User: What surface does the binder cover on this target, the sulfur carrier subunit of molybdopterin synthase from Arcobacteraceae?

Target: MAKVYIPRTLRLFTNGDFEIILGGEKISDVVSNLVGKYQDLENYIFTNEGRLKSFVNIYLNEEDIKRLDNLETKVYDDDKILLVPSITD

Starting 88-residue minibinder: SDDDDEEELLKYLEELKKAKNAEDVYKVVKKIIKKFKKNPKDKKLKKIVKKIIKQLIKFIFSQLAHGIVNEAVKKLYDSVETLIDLLQ

Predicted structure:
């Protein structure tokens, strides 16, 4: 299972939890499972169309998933996933 | 002046690369936040702060890879969010 780390602004919706252990074969599965566990996160993470909100960025181990396969990026046991606000130019 | 602030932020970036623990990293990051808050719209300073954020994320992952999940690491993660908010 992977470990997901929650930014301070979203910890209100995870009961203050910083580290959450979640299953999933790819990033989309893990993030969907996160929202399934903490339903109040849905509107902060996903658009109505089911895409990631543009202000949410995801790092898998040291890599931004935009440099990998985005939501289709495979996740393995003991992977570390950070949810980080996006930097706008 | 903005040029002095640019040089100072670059010095902090080099300090972050040399720091060995989260407590020392956090001490430097507090100085960075204090400096950047004074002029967060300066494009030169923003460019350096983006590099600082990348270095902080790299450091956080190094701590997590060693199983280190403590208040100092959590504060560093919080600081990344603070710096990103200032960039907006």

Model: Mainly through its third and fourth helices, it covers a hydrophobic patch including the target's Tyr5, Phe18, Tyr59 and Leu82, a short helix bearing Arg8, Thr9 and Arg11, and the tail from Pro85 to Asp89. All structures and outcomes here are computed, not measured.

User: Would the binder be predicted to bind better or worse after K46R/Y77L?

Model: Better, so this mutant becomes the parent. Arg46 grazes the target's Asp89, where lysine had no steady contact. Leu77 keeps packing against the target's Phe18 and Leu82 but gives up tyrosine's backbone hydrogen bonds and other packing. A smaller side chain may fit better, though neither mutation can be credited alone.

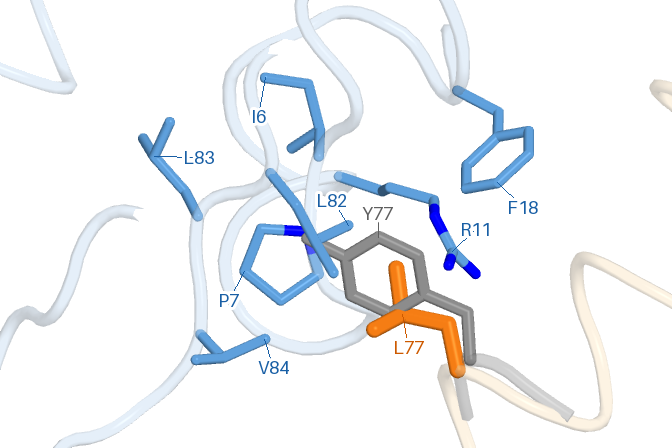
Y77L near the target's Phe18 and Leu82, with the old side chain gray, the new one orange and target residues blue. Here and below, any dashes link polar atoms that lie close in one sampled model; a bond that most other predictions lack is treated as absent in the text.

User: Is L64I a predicted upgrade over that parent?

Model: No, a downgrade. Both side chains rest on the target's Tyr5 and Lys80, but contacts elsewhere shift, with the binder's Lys50 and Ile53 leaving the target's Ile87. Branching nearer the backbone may seat the helix differently.

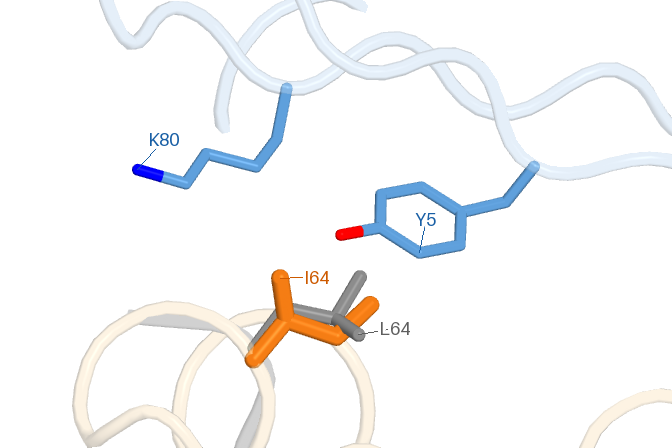
L64I beside the target's Tyr5 and Lys80.

User: Does E81A strengthen or weaken the modelled complex?

Model: Weakens it greatly. Glu81 hydrogen-bonds to the backbone of the target's Arg8 and Thr9 and to the Thr9 side chain, while packing broadly around them. Alanine keeps only a contact with the target's Pro85. Carboxylates suit the exposed backbone NH groups at the start of a helix, so this probably removes an anchor.

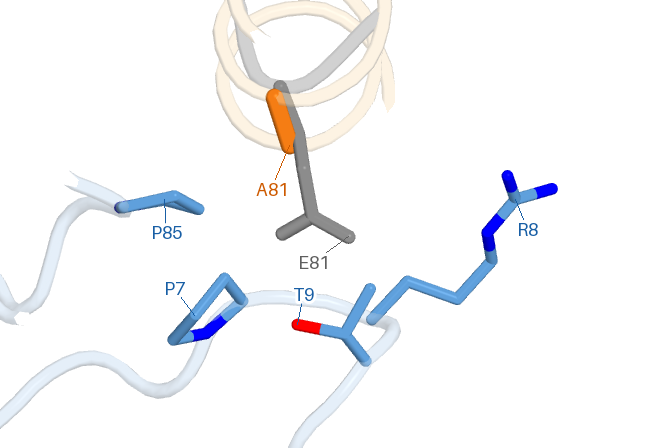
E81A with the target's Pro7, Arg8, Thr9 and Pro85.

User: Is I84L expected to be beneficial, detrimental or neutral?

Model: Strongly detrimental. Leucine packs on the target's Pro85 and Ile87 just as isoleucine does, so the contacts don't explain the drop. Exact shape may matter against this tail.

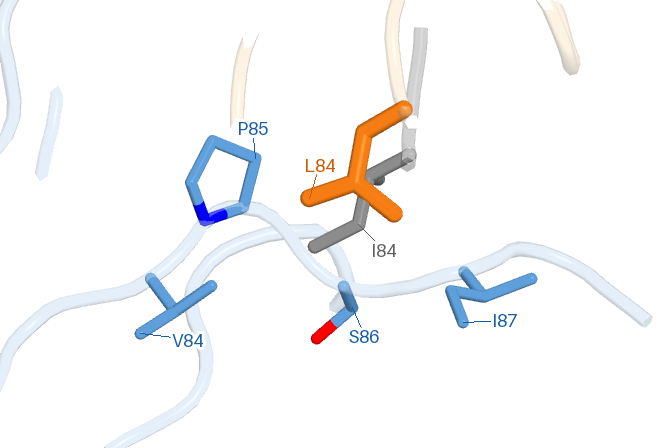
I84L against the target's Pro85 and Ile87.

User: Would predicted binding be better or worse after L64Q?

Model: Much worse. Glutamine still meets the target's Tyr5 and Lys80, but brings a polar amide to an aromatic ring and a lysine's nonpolar stem, which probably prefer leucine. The binder's Val69 also loses the target's Tyr5 and Phe18, and new contacts elsewhere don't compensate.

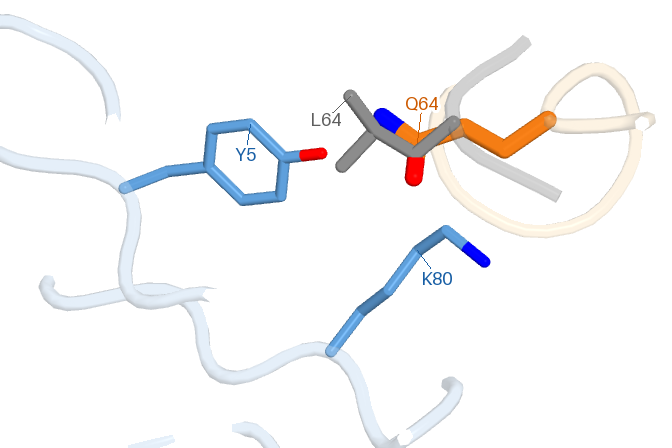
L64Q beside the target's Tyr5 and Lys80.

User: Does I84S rate as an upgrade?

Model: No, it's a predicted downgrade. Serine reaches the target's Pro85 but not Ile87, and the binder's Lys50 loses its salt bridge to the target's Asp89. Lost hydrophobic packing is a plausible cost, yet leucine fares worse still, so being nonpolar isn't enough.

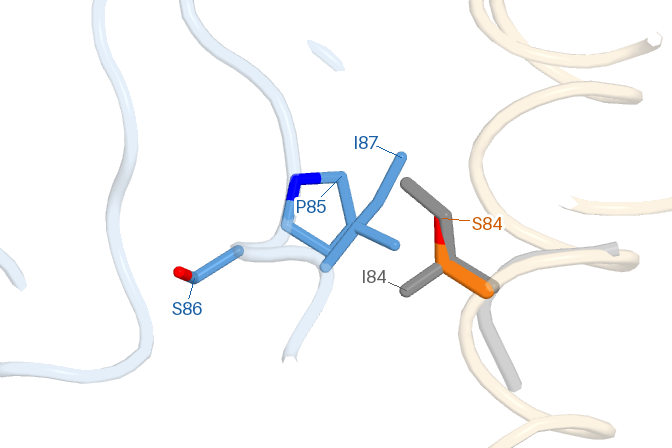
I84S near the target's Pro85 and Ile87.

User: Should I53V/I57F strengthen or weaken the complex?

Model: It's predicted to weaken it considerably. Val53 still touches the target's Ile87, and Phe57 extends its packing from the target's Tyr59 to Leu82 and Val84. The ring may crowd the interface, but the two mutations' effects can't be separated.

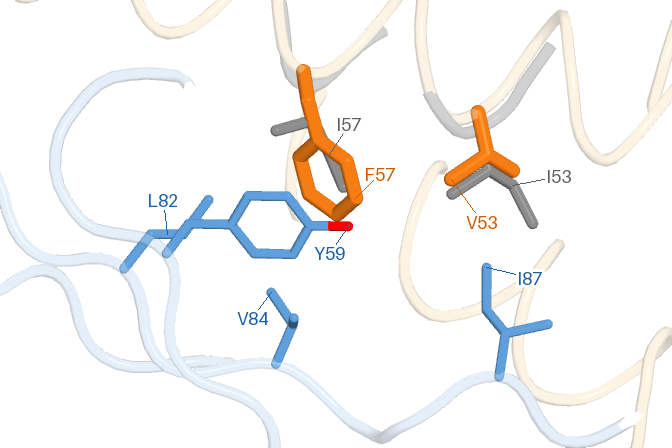
I53V/I57F with the target's Tyr59, Leu82, Val84 and Ile87.

User: Which label fits F61Y/V69H: beneficial, detrimental or neutral?

Model: Highly detrimental, by prediction. The binder's Tyr61 keeps phenylalanine's packing and adds hydrogen bonds to the target's backbone at Tyr59, Lys80 and Leu82. His69 loses valine's contacts with the target's Tyr5 and Phe18. Burying a hydroxyl or misfitting the histidine could each be responsible.

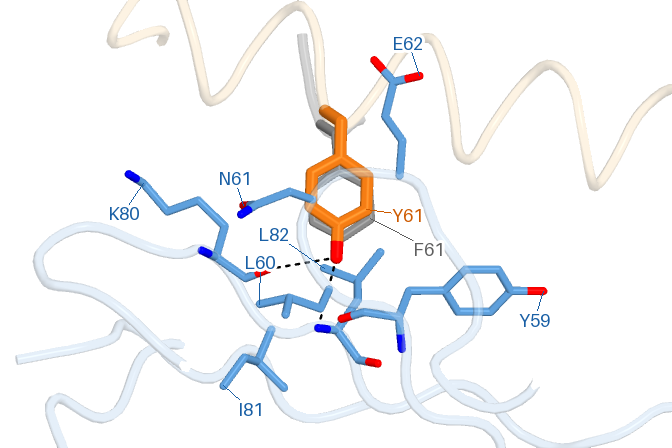
F61Y among the target's Tyr59, Asn61, Glu62, Lys80 and Leu82.

User: Would the binder fare better or worse with I53T?

Model: Worse, the prediction says. Isoleucine packs against the target's Ile87, whereas the smaller, more polar threonine only brushes it, probably leaving that hydrophobic side chain less well covered.

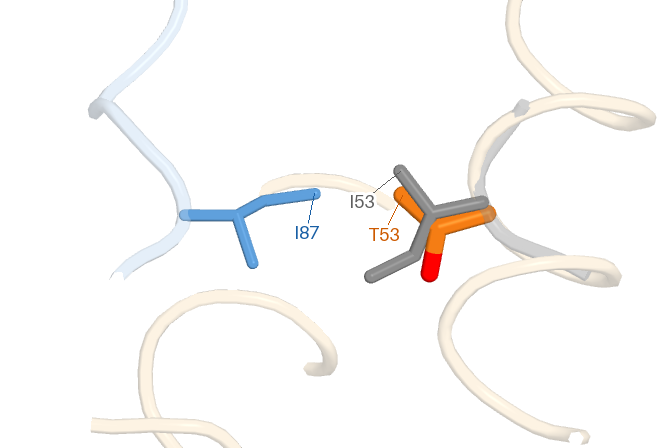
I53T beside the target's Ile87.

User: Is L64D an upgrade in predicted binding?

Model: No, a steep downgrade. Aspartate gains a hydrogen bond to the target's Tyr5 and a salt bridge to Lys80, but the binder's Val69 loses its packing, as with glutamine. The new bonds probably don't repay the cost of pulling a charge out of water.

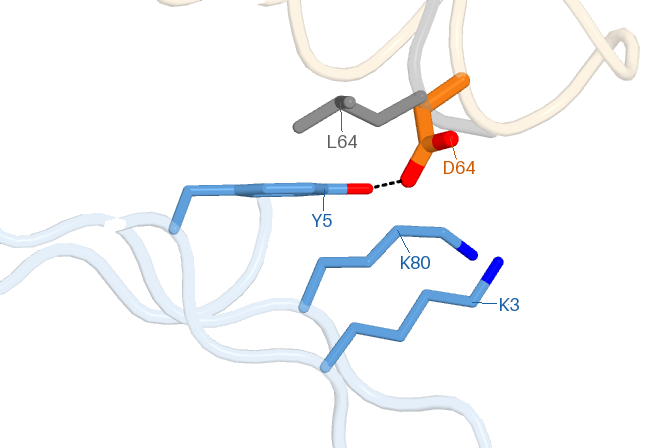
L64D with the target's Tyr5 and Lys80.

User: Does K58R strengthen or weaken the computed complex?

Model: Neither, so the parent stays. Both side chains are positive and only skim the target's Glu62, leaving little to change.

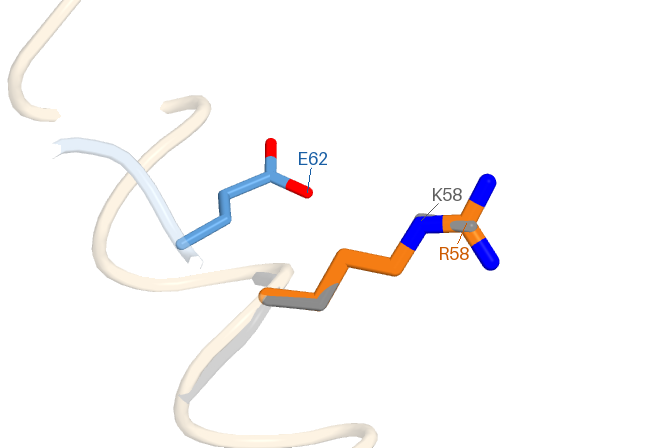
K58R near the target's Glu62.

User: What's the predicted label for Q88N?

Model: Beneficial, making it the new parent. Like glutamine, the binder's Asn88 hydrogen-bonds to the target's Ser86 backbone and to Thr88. It also packs on that threonine and bonds to its backbone, so the shorter amide seems to fit the tail more closely. Elsewhere, the binder's Ile53 eases away from the target's Ile87 as its Leu87 moves in.

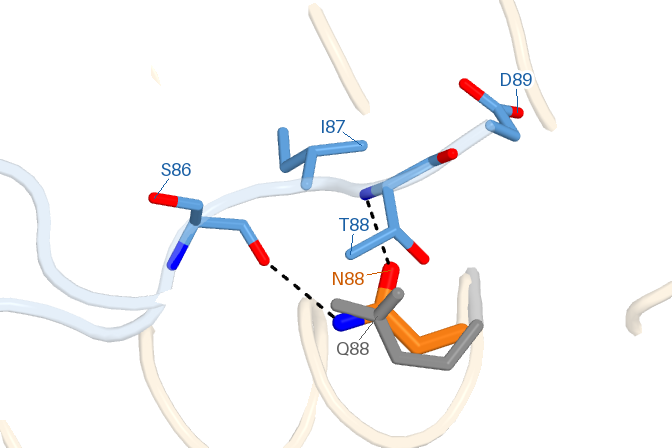
Q88N along the target's Ser86, Ile87, Thr88 and Asp89.

User: Would binding be better or worse after I53K?

Model: Far worse, as modelled. Ile53 has only a faint contact with the target's Ile87 in this parent, and lysine trades it for an equally faint one with Tyr59. The binder's Lys50 loses its salt bridge and Val69 some packing, suggesting that the charge disturbs how the binder sits.

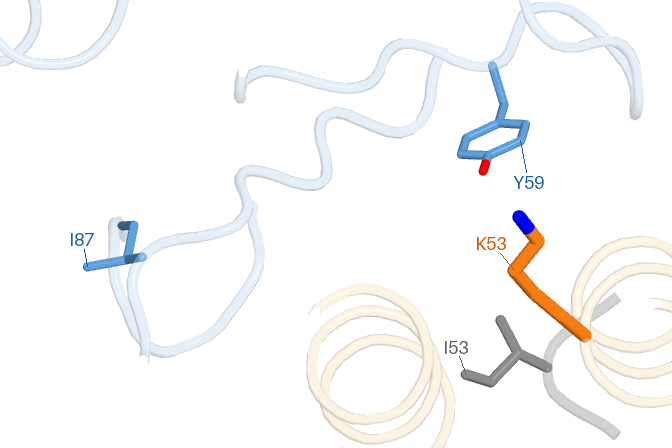
I53K with the target's Tyr59 and Ile87.

User: Is F36L an upgrade over the parent?

Model: No, it's a predicted sideways move and isn't kept. Neither side chain, on the binder's second helix, steadily contacts the target. A new hydrogen bond from the binder's Arg46 to the target's Thr88 backbone brings no evident gain.

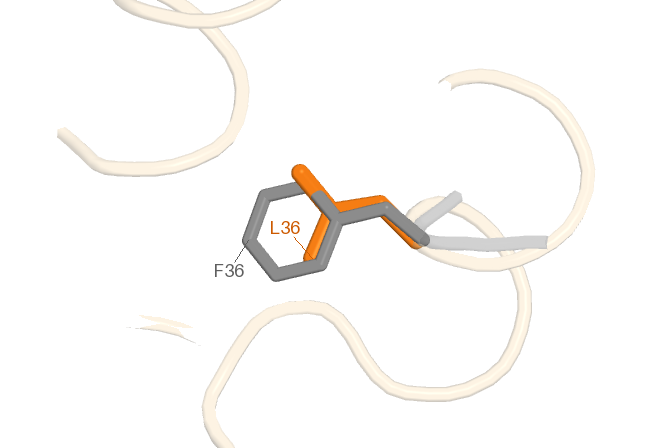
F36L, with no target residue close enough to be drawn.

User: Is K74Y predicted to strengthen or weaken the complex?

Model: Weaken it. Tyrosine replaces a like-charge pairing with the target's Arg11 by a hydrogen bond, and still packs on Arg11 and Phe18. However, the binder's Val69 loses the target's Tyr5 and Glu19, so the ring may displace its surroundings.

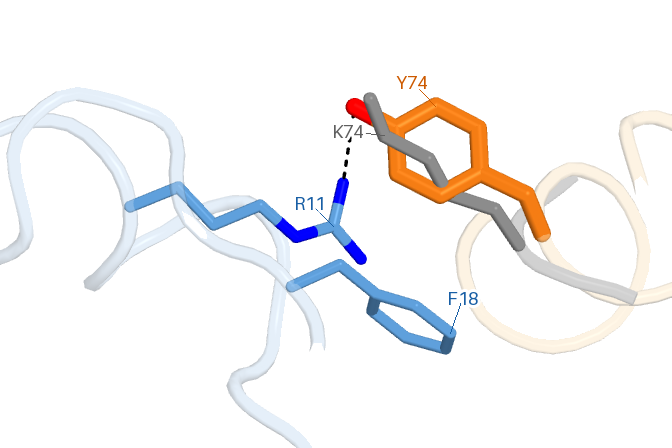
K74Y against the target's Arg11 and Phe18.

User: How would you label V69A?

Model: Neutral in the prediction, and not adopted. Valine, in a binder loop, packs on the target's Tyr5, Phe18 and Glu19, which alanine hardly reaches. That packing seems dispensable, so its loss in earlier mutants may be a symptom rather than the cause.

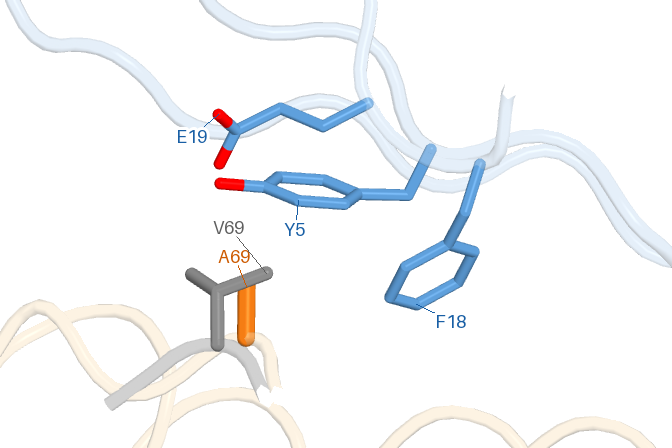
V69A near the target's Tyr5, Phe18 and Glu19.

User: Would the binder do better or worse with F61V/L87E?

Model: Neither; predicted binding is similar, and the parent stands. The binder's Val61 keeps the target's Tyr59 and Glu62 but loses Asn61, Lys80 and Leu82, while its Glu87 lets go of the target's Ile87. Neighbors may compensate: the binder's Ile53 and Lys54 take up that isoleucine, and Leu64 reaches the target's Leu82.

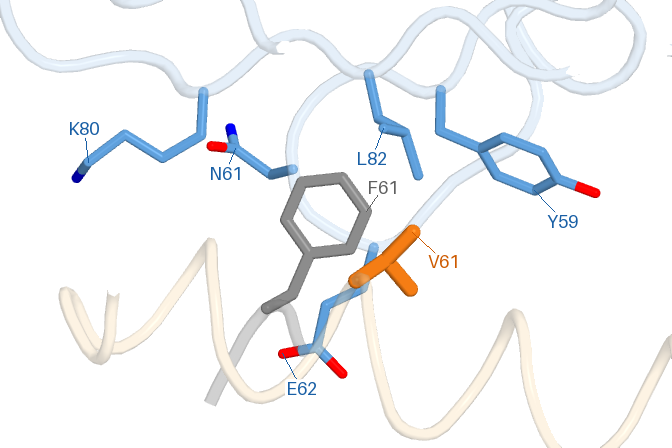
F61V with the target's Tyr59, Asn61, Glu62, Lys80 and Leu82.

User: Is N21D an upgrade?

Model: No, another sideways move by prediction, and it's left out. This binder loop position has no steady target contact with or without the charge.

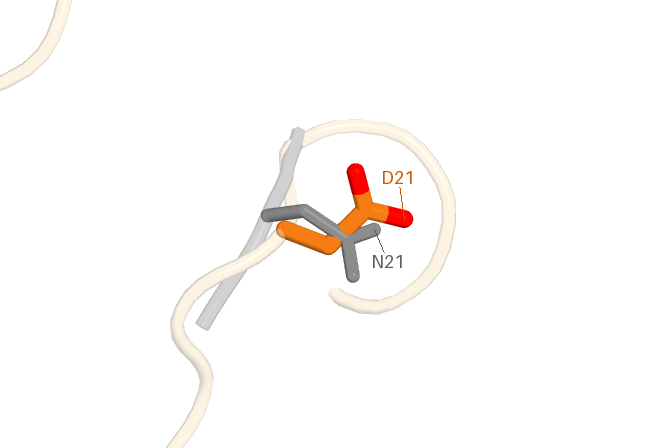
N21D, with no target residue near enough to be drawn.

User: Does L77V strengthen or weaken the modelled complex?

Model: Strengthens it, so it's kept. Valine packs on the target's Phe18 and Leu82 just as leucine does, so the contacts offer no explanation. A compact side chain may let the helix settle better, consistent with the earlier gain when tyrosine was replaced.

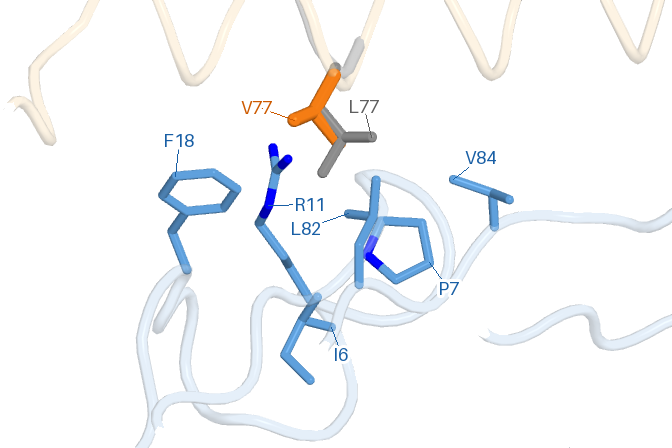
L77V against the target's Phe18 and Leu82.

User: Which design comes out best overall?

Model: The one carrying K46R/Y77V/Q88N. It's predicted to bind far better than the start, with a confidently modelled interface.

Its sequence: SDDDDEEELLKYLEELKKAKNAEDVYKVVKKIIKKFKKNPKDKKLRKIVKKIIKQLIKFIFSQLAHGIVNEAVKKLVDSVETLIDLLN

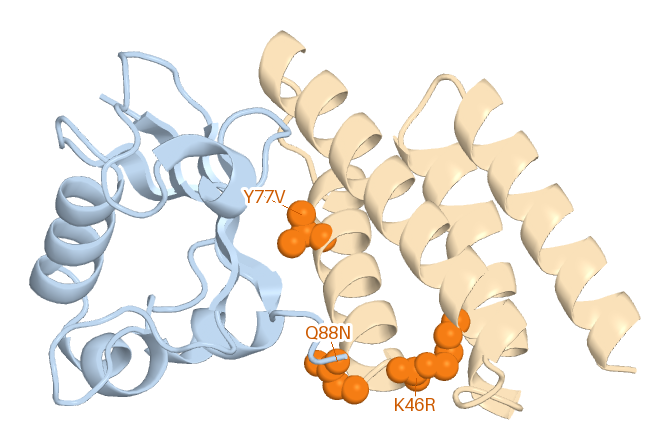
The final complex, target pale blue and binder pale orange, with side chains that differ from the start as orange spheres.

User: So what does this target want from a binder?

Model: The predictions favor precisely shaped hydrophobic side chains flanked by polar anchors. On the binder, that means a compact Val77 against the target's Phe18 and Leu82, Leu64 against Tyr5 and Lys80, Ile84 against Pro85 and Ile87, and Ile53 near the tail. The binder's Ile57 and Phe61 cover the target's Tyr59, though neither is tested alone.

The favored anchors are the binder's Glu81, at the target's Arg8 and Thr9, and its Asn88, at the target's Ser86 and Thr88. In the best model, the binder's Arg46 and Lys50 also form salt bridges with the target's Asp89, and Asp78 with Arg11. Modest changes at binder positions 21, 36, 58 and 69 matter little.

The predictions argue against polar side chains at binder positions 53, 64 and 84, swapping leucine and isoleucine at 64 or 84, tyrosine at 74, and trimming Glu81. They also warn against adding hydrogen bonds or salt bridges at the expense of fit.